# Tuning a minibinder against a phage head-tail adaptor

The target is a phage head-tail adaptor, a protein that helps join a bacteriophage's head to its tail.

Target sequence: MKLAISRLNHLIDFGVTEQVDTGTIDGTTAQFVSKQRLHCAFYQRSQSQQYSLLGTKLEDTIVVAVRSQYHVDKSMLAQIDGDVDVTYRIVAISRDDSHSLQRYDLITLKDVTKGDE

Starting 66-residue minibinder: SLELEYYLNEFLKLAEYYLRKGKPSKKEAEEMIKLIIETYEKNKDSKDVDKVIDMFWDIIAKYILQ

The target's site includes helical Ile5 and Ser6, strand residues Leu11, Arg37, His39 and Arg67, and loop residues Asn9, Leu101 and Gln102. Nothing here is measured: all structures and outcomes are computed. Each variant mutates the binder and is compared with the reference, the best design so far.

## Helix 1 and the target's N-terminal stretch

Would one expect the Tyr17 to Thr variant to bind less well than the reference?

Prediction: Yes, weaker binding is expected. The binder's Tyr17 rests against target Asn9, and with threonine the complex cannot be modelled reliably. The shorter side chain may not reach the surface that the ring covers.

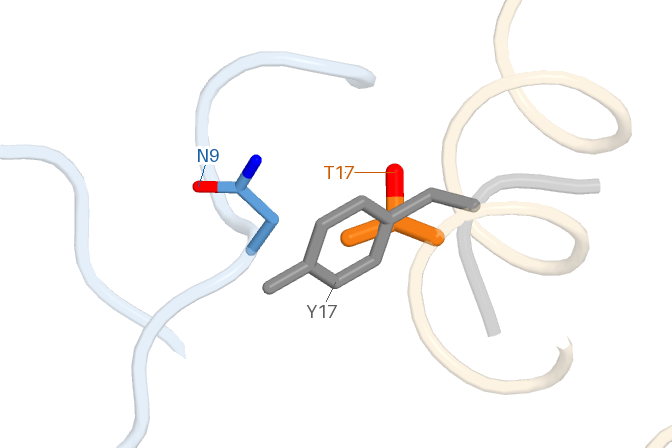
Tyr17 to Thr beside target Asn9, with the old side chain gray, the new one orange and target residues blue. Here and below, any dashes link polar atoms that lie close in one sampled model; a bond that most other predictions lack is treated as absent in the text.

Does Tyr18 to Ala make the binder less effective?

Prediction: Yes, far less effective. Tyr18 only grazes target Leu8, Asn9 and His39, yet the alanine variant has no dependable placement. Such light contacts hardly explain the loss; perhaps the ring also supports the binder's fold.

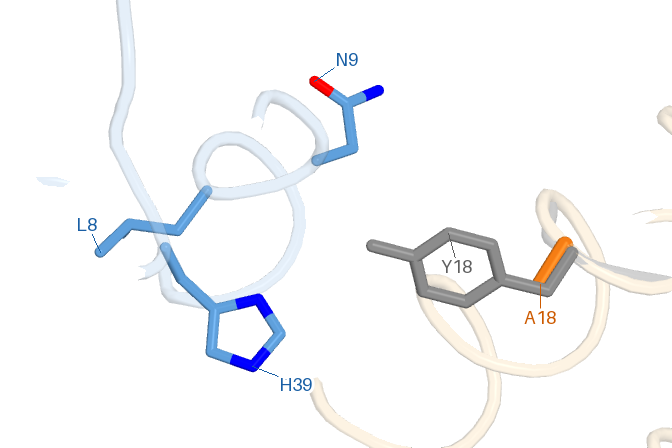
Tyr18 to Ala, overlaid on the reference pose, near target Leu8, Asn9 and His39.

Which way does binding move with Phe11 to Gln?

Prediction: Sharply downward. Phe11 lies against target Ile5, pairing two hydrophobic side chains, while glutamine leaves the docking uncertain. A polar amide is probably a poor cover for isoleucine.

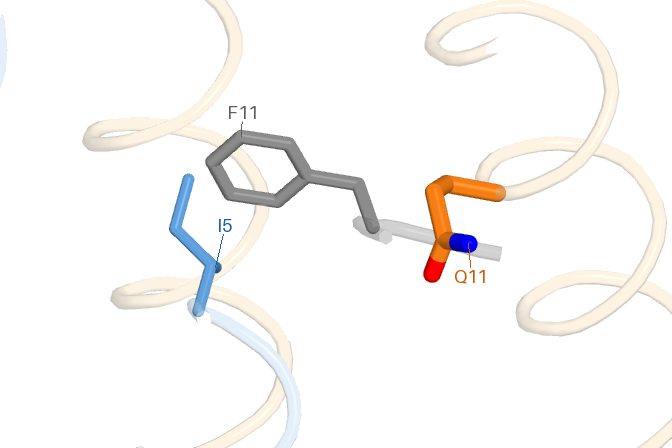
Phe11 to Gln, overlaid on the reference pose, beside target Ile5.

If I order the Leu14 to Tyr variant, should I expect better or worse binding?

Prediction: Much worse. Leu14 sits against target Asn9, and no convincing complex emerges with tyrosine. The larger ring may crowd this part of the interface.

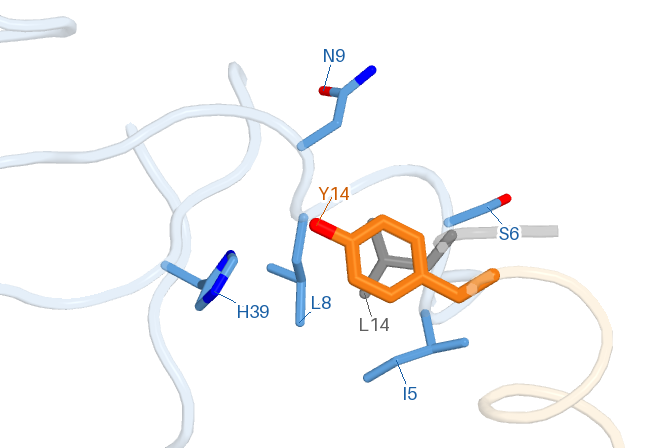
Leu14 to Tyr among target Ile5, Ser6, Leu8, Asn9 and His39.

Would one anticipate weaker binding from Tyr7 to Ala?

Prediction: Yes, weaker binding is anticipated. Tyr7 also leans on target Ile5, and trimming it to a methyl group leaves the binder's position in doubt. The likely cost is lost hydrophobic burial.

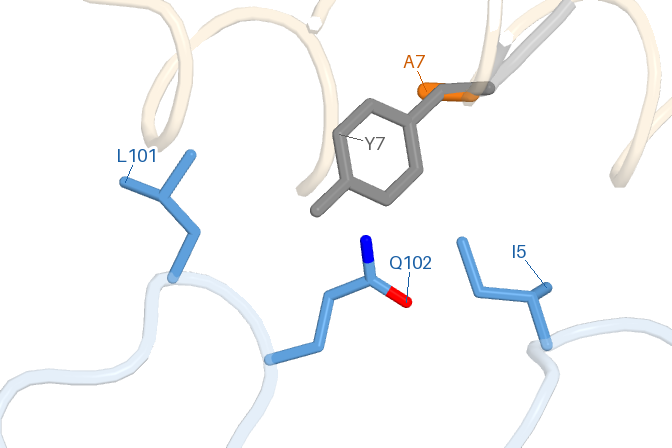
Tyr7 to Ala with target Ile5, Leu101 and Gln102.

Does Glu10 to Phe render the binder less effective?

Prediction: Yes, by a wide margin. Glu10 hydrogen-bonds to the backbone of target Ile5 and Ser6, and to the Ser6 side chain. Phenylalanine cannot make these bonds, which may be why no clear binding mode emerges. The starting design remains the reference.

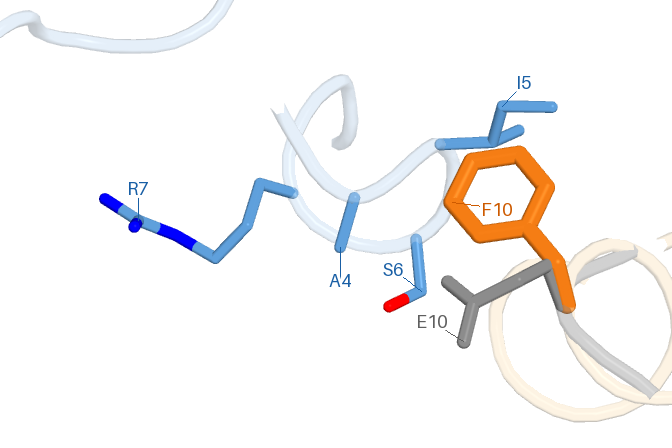
Glu10 to Phe, overlaid on the reference pose, beside target Ala4, Ile5, Ser6 and Arg7.

## Helix 3 and the target's strands

In which direction does Ala61 to Asp move binding?

Prediction: Strongly upward. Ala61 has no consistent partner, whereas aspartate hydrogen-bonds to target His39. A short carboxylate suits the NH of a histidine ring, and it seems to add a polar anchor where the binder's Trp57, Ile64 and Leu65 already gather. Asp61 is carried forward in the new reference.

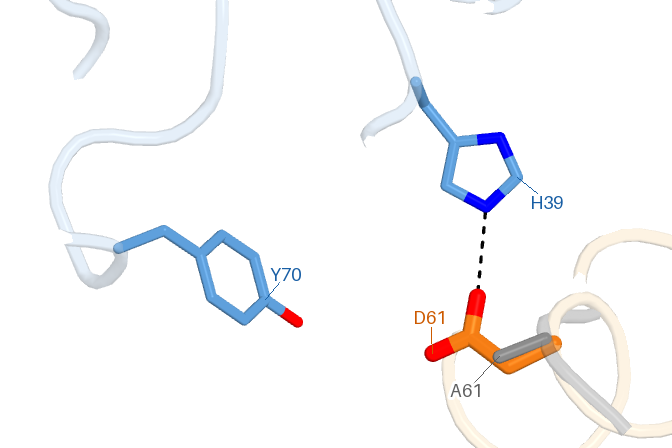
Ala61 to Asp with target His39 and Tyr70.

Suppose I order the Trp57 to Lys variant: does it bind better or worse than the reference?

Prediction: Far worse. Trp57 spans target Ile5, Leu8, His39 and Arg67, and the lysine variant cannot be placed with confidence. A thin, flexible chain probably cannot replace the broad ring, and its charge may repel that arginine.

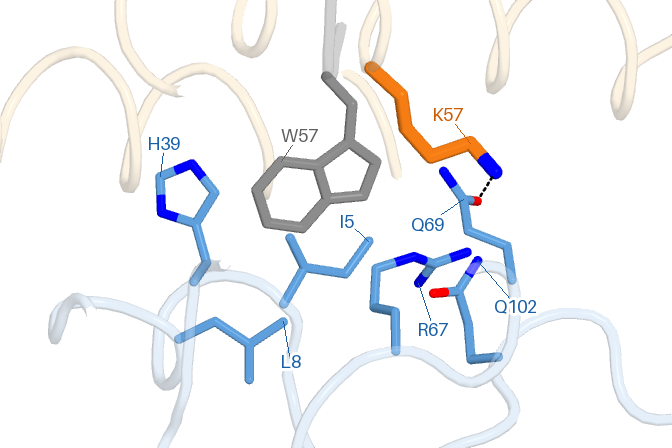
Trp57 to Lys among target residues including Ile5, Leu8, His39 and Arg67.

## Around target Ile5 and Leu101

Would one expect Phe11 to Trp to weaken binding?

Prediction: Yes, greatly. Both rings reach target Ile5 from helix 1, so the contacts do not explain the drop. Taken with the glutamine result, it suggests that the position is selective about shape as well as polarity.

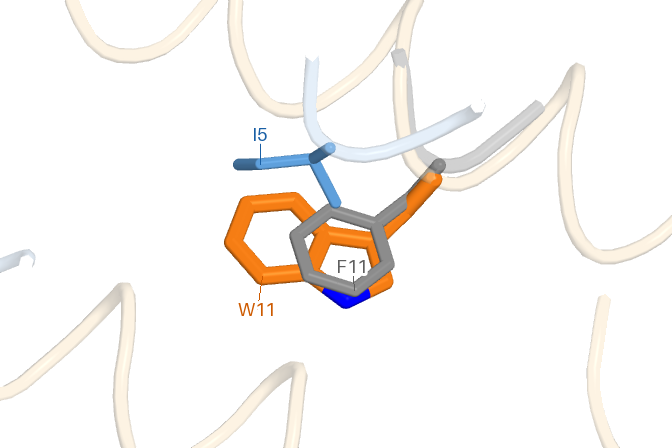
Phe11 to Trp beside target Ile5.

Does Asp50 to Lys make the binder less effective?

Prediction: No, more effective. Either residue rests on target Leu101 from helix 3, and the binder's Ile53 loses its contact with target Gln102, so the contacts offer no clear reason. Lysine's longer hydrocarbon stem may suit leucine better than a carboxylate does. Lys50 joins Asp61 in the reference.

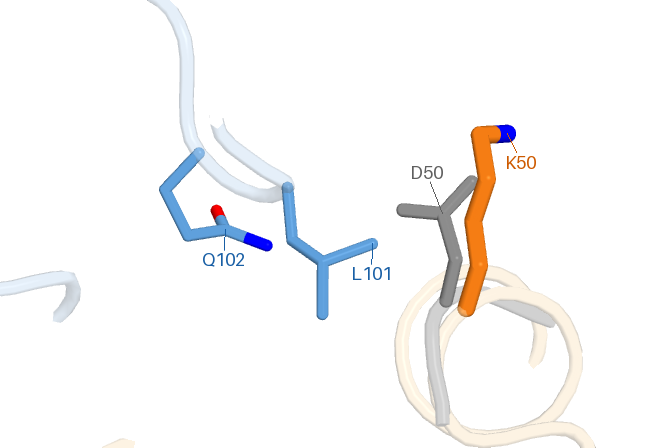
Asp50 to Lys with target Leu101 and Gln102.

## The rim of the interface and the scaffold behind it

Which way does binding go with Leu2 to Asn?

Prediction: It stays roughly flat. At the start of helix 1, neither residue holds a contact with the target, which probably explains the tolerance. The binder's Tyr18 settles against target Asn9 without evident benefit, and the mutation is not kept.

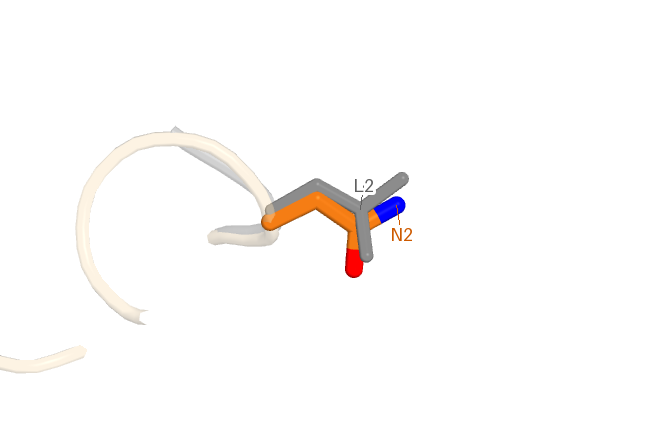
Leu2 to Asn, with no target residue near enough to draw.

If I order Tyr17 to Thr on top of Asp61 and Lys50, is binding better or worse?

Prediction: Much worse. The ring that meets target Asn9 is removed, and once again the complex is uncertain. The improvements on helix 3 apparently do not make this helix 1 contact dispensable.

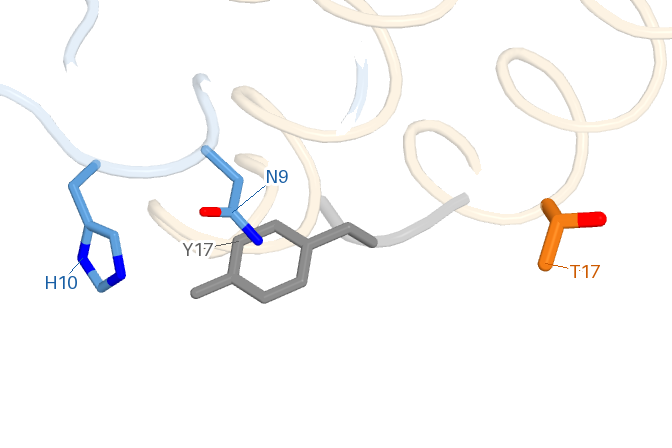
Tyr17 to Thr, overlaid on the reference pose, near target Asn9 and His10.

Would one anticipate the Leu35 to Phe variant binding less well than the reference?

Prediction: Yes, far less well. Leu35, on helix 2, has no lasting contact with the target, yet phenylalanine leaves no trustworthy docked structure. The effect may be indirect, with extra bulk disturbing how the binder's helices fit together.

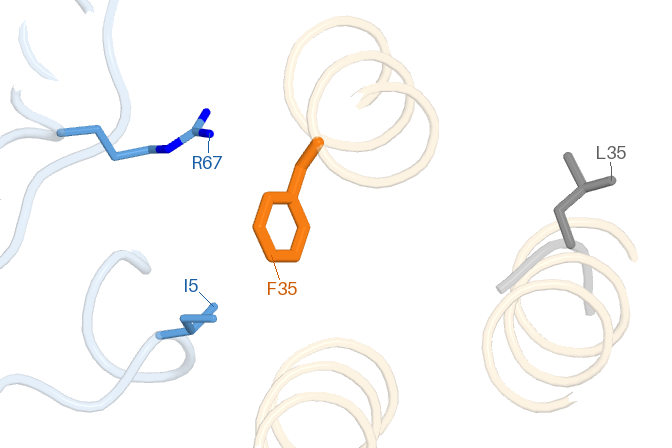
Leu35 to Phe, overlaid on the reference pose, with target Ile5 and Arg67.

Does Lys47 to Pro render the binder less effective?

Prediction: No, about equally effective. This loop position does not steadily engage the target before or after, and loops often accommodate proline more easily than helices do. The reference keeps Lys47.

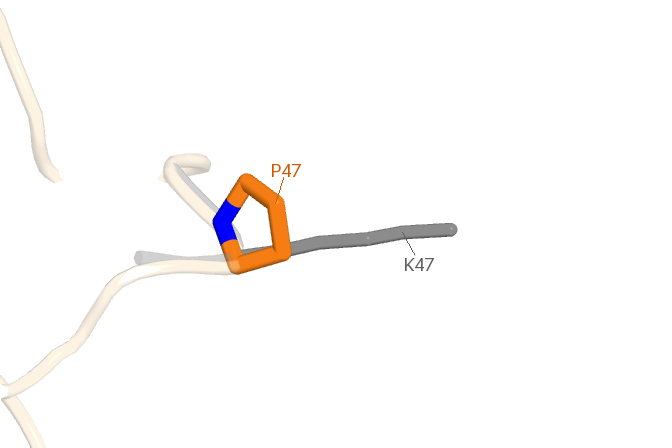
Lys47 to Pro, with no target residue within drawing range.

Where does binding move with Val49 to Asp?

Prediction: Essentially nowhere. Both residues merely brush target Leu101 from helix 3, so the position is probably exposed enough to accept a charge. The binder's Ile53 regains contact with target Gln102, and its Trp57 hydrogen-bonds to the same glutamine, with no net advantage. Val49 stays.

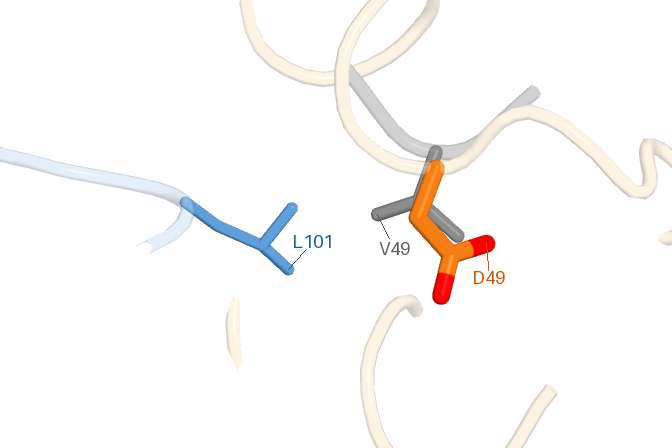
Val49 to Asp beside target Leu101.

## Between target Ile5, Arg67 and Gln102

I'm considering the Phe11 to Tyr variant: does it bind better or worse than the reference?

Prediction: Far worse. Tyrosine keeps the contact with target Ile5, touches target Gln102, and hydrogen-bonds to target Arg67 and Gln102. The binder's Tyr18 gains packing and a hydrogen bond with target His39, and its Asp61 bonds to target Tyr70.

However, the binder's Glu10 loses its hydrogen bonds to target Ile5 and Ser6. The added hydroxyl may shift helix 1, sacrificing an anchor worth more than the new contacts. Phe11 is retained.

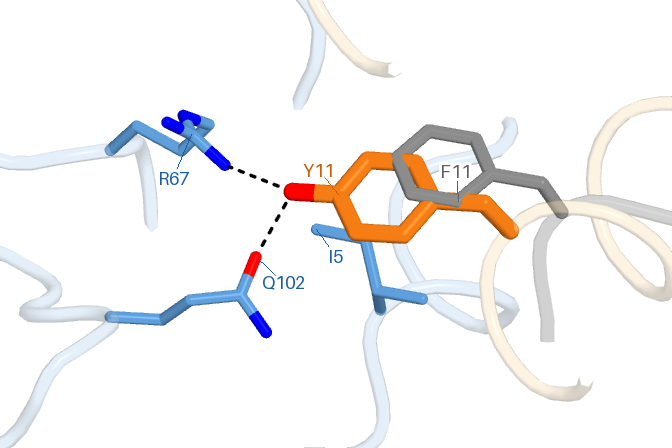
Phe11 to Tyr with target Ile5, Arg67 and Gln102.

## The whole interface

The best design combines Ala61 to Asp with Asp50 to Lys and is predicted to bind far better than the start, through a confidently modelled interface.

Final sequence: SLELEYYLNEFLKLAEYYLRKGKPSKKEAEEMIKLIIETYEKNKDSKDVKKVIDMFWDIIDKYILQ

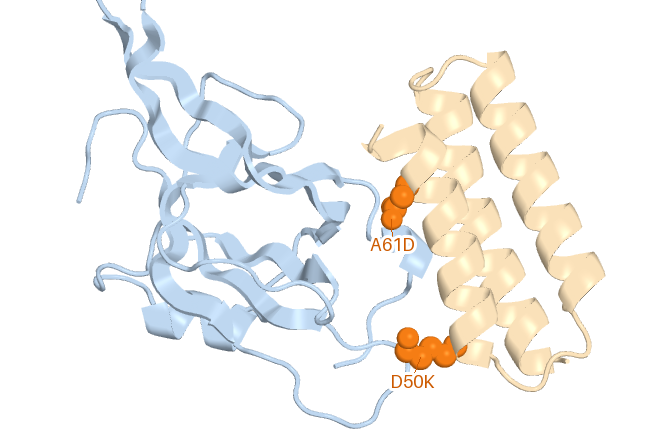
The final complex, with the target pale blue, the binder pale orange, and the binder's Lys50 and Asp61 side chains as orange spheres.

On helix 1, the predictions favor Tyr7 and Phe11 covering target Ile5, the Glu10 carboxylate bonding to target Ile5 and Ser6, and Leu14 and the Tyr17 ring meeting target Asn9. They also favor keeping the large Tyr18 side chain despite its light contact.

On helix 3, they favor the broad Trp57 ring across target Ile5, His39 and Arg67, a short hydrogen-bond acceptor at position 61 for target His39, and lysine over aspartate at position 50 beside target Leu101. The binder's Asp54 forms a salt bridge with target Arg67, and its Ile64 and Leu65 lie over the target's strands, though no variant tests them.

The predictions argue against trimming the interface rings, making position 11 larger or more polar, and putting an aromatic ring at positions 10, 14 or 35. They also caution against accepting new hydrogen bonds at the expense of those made by Glu10.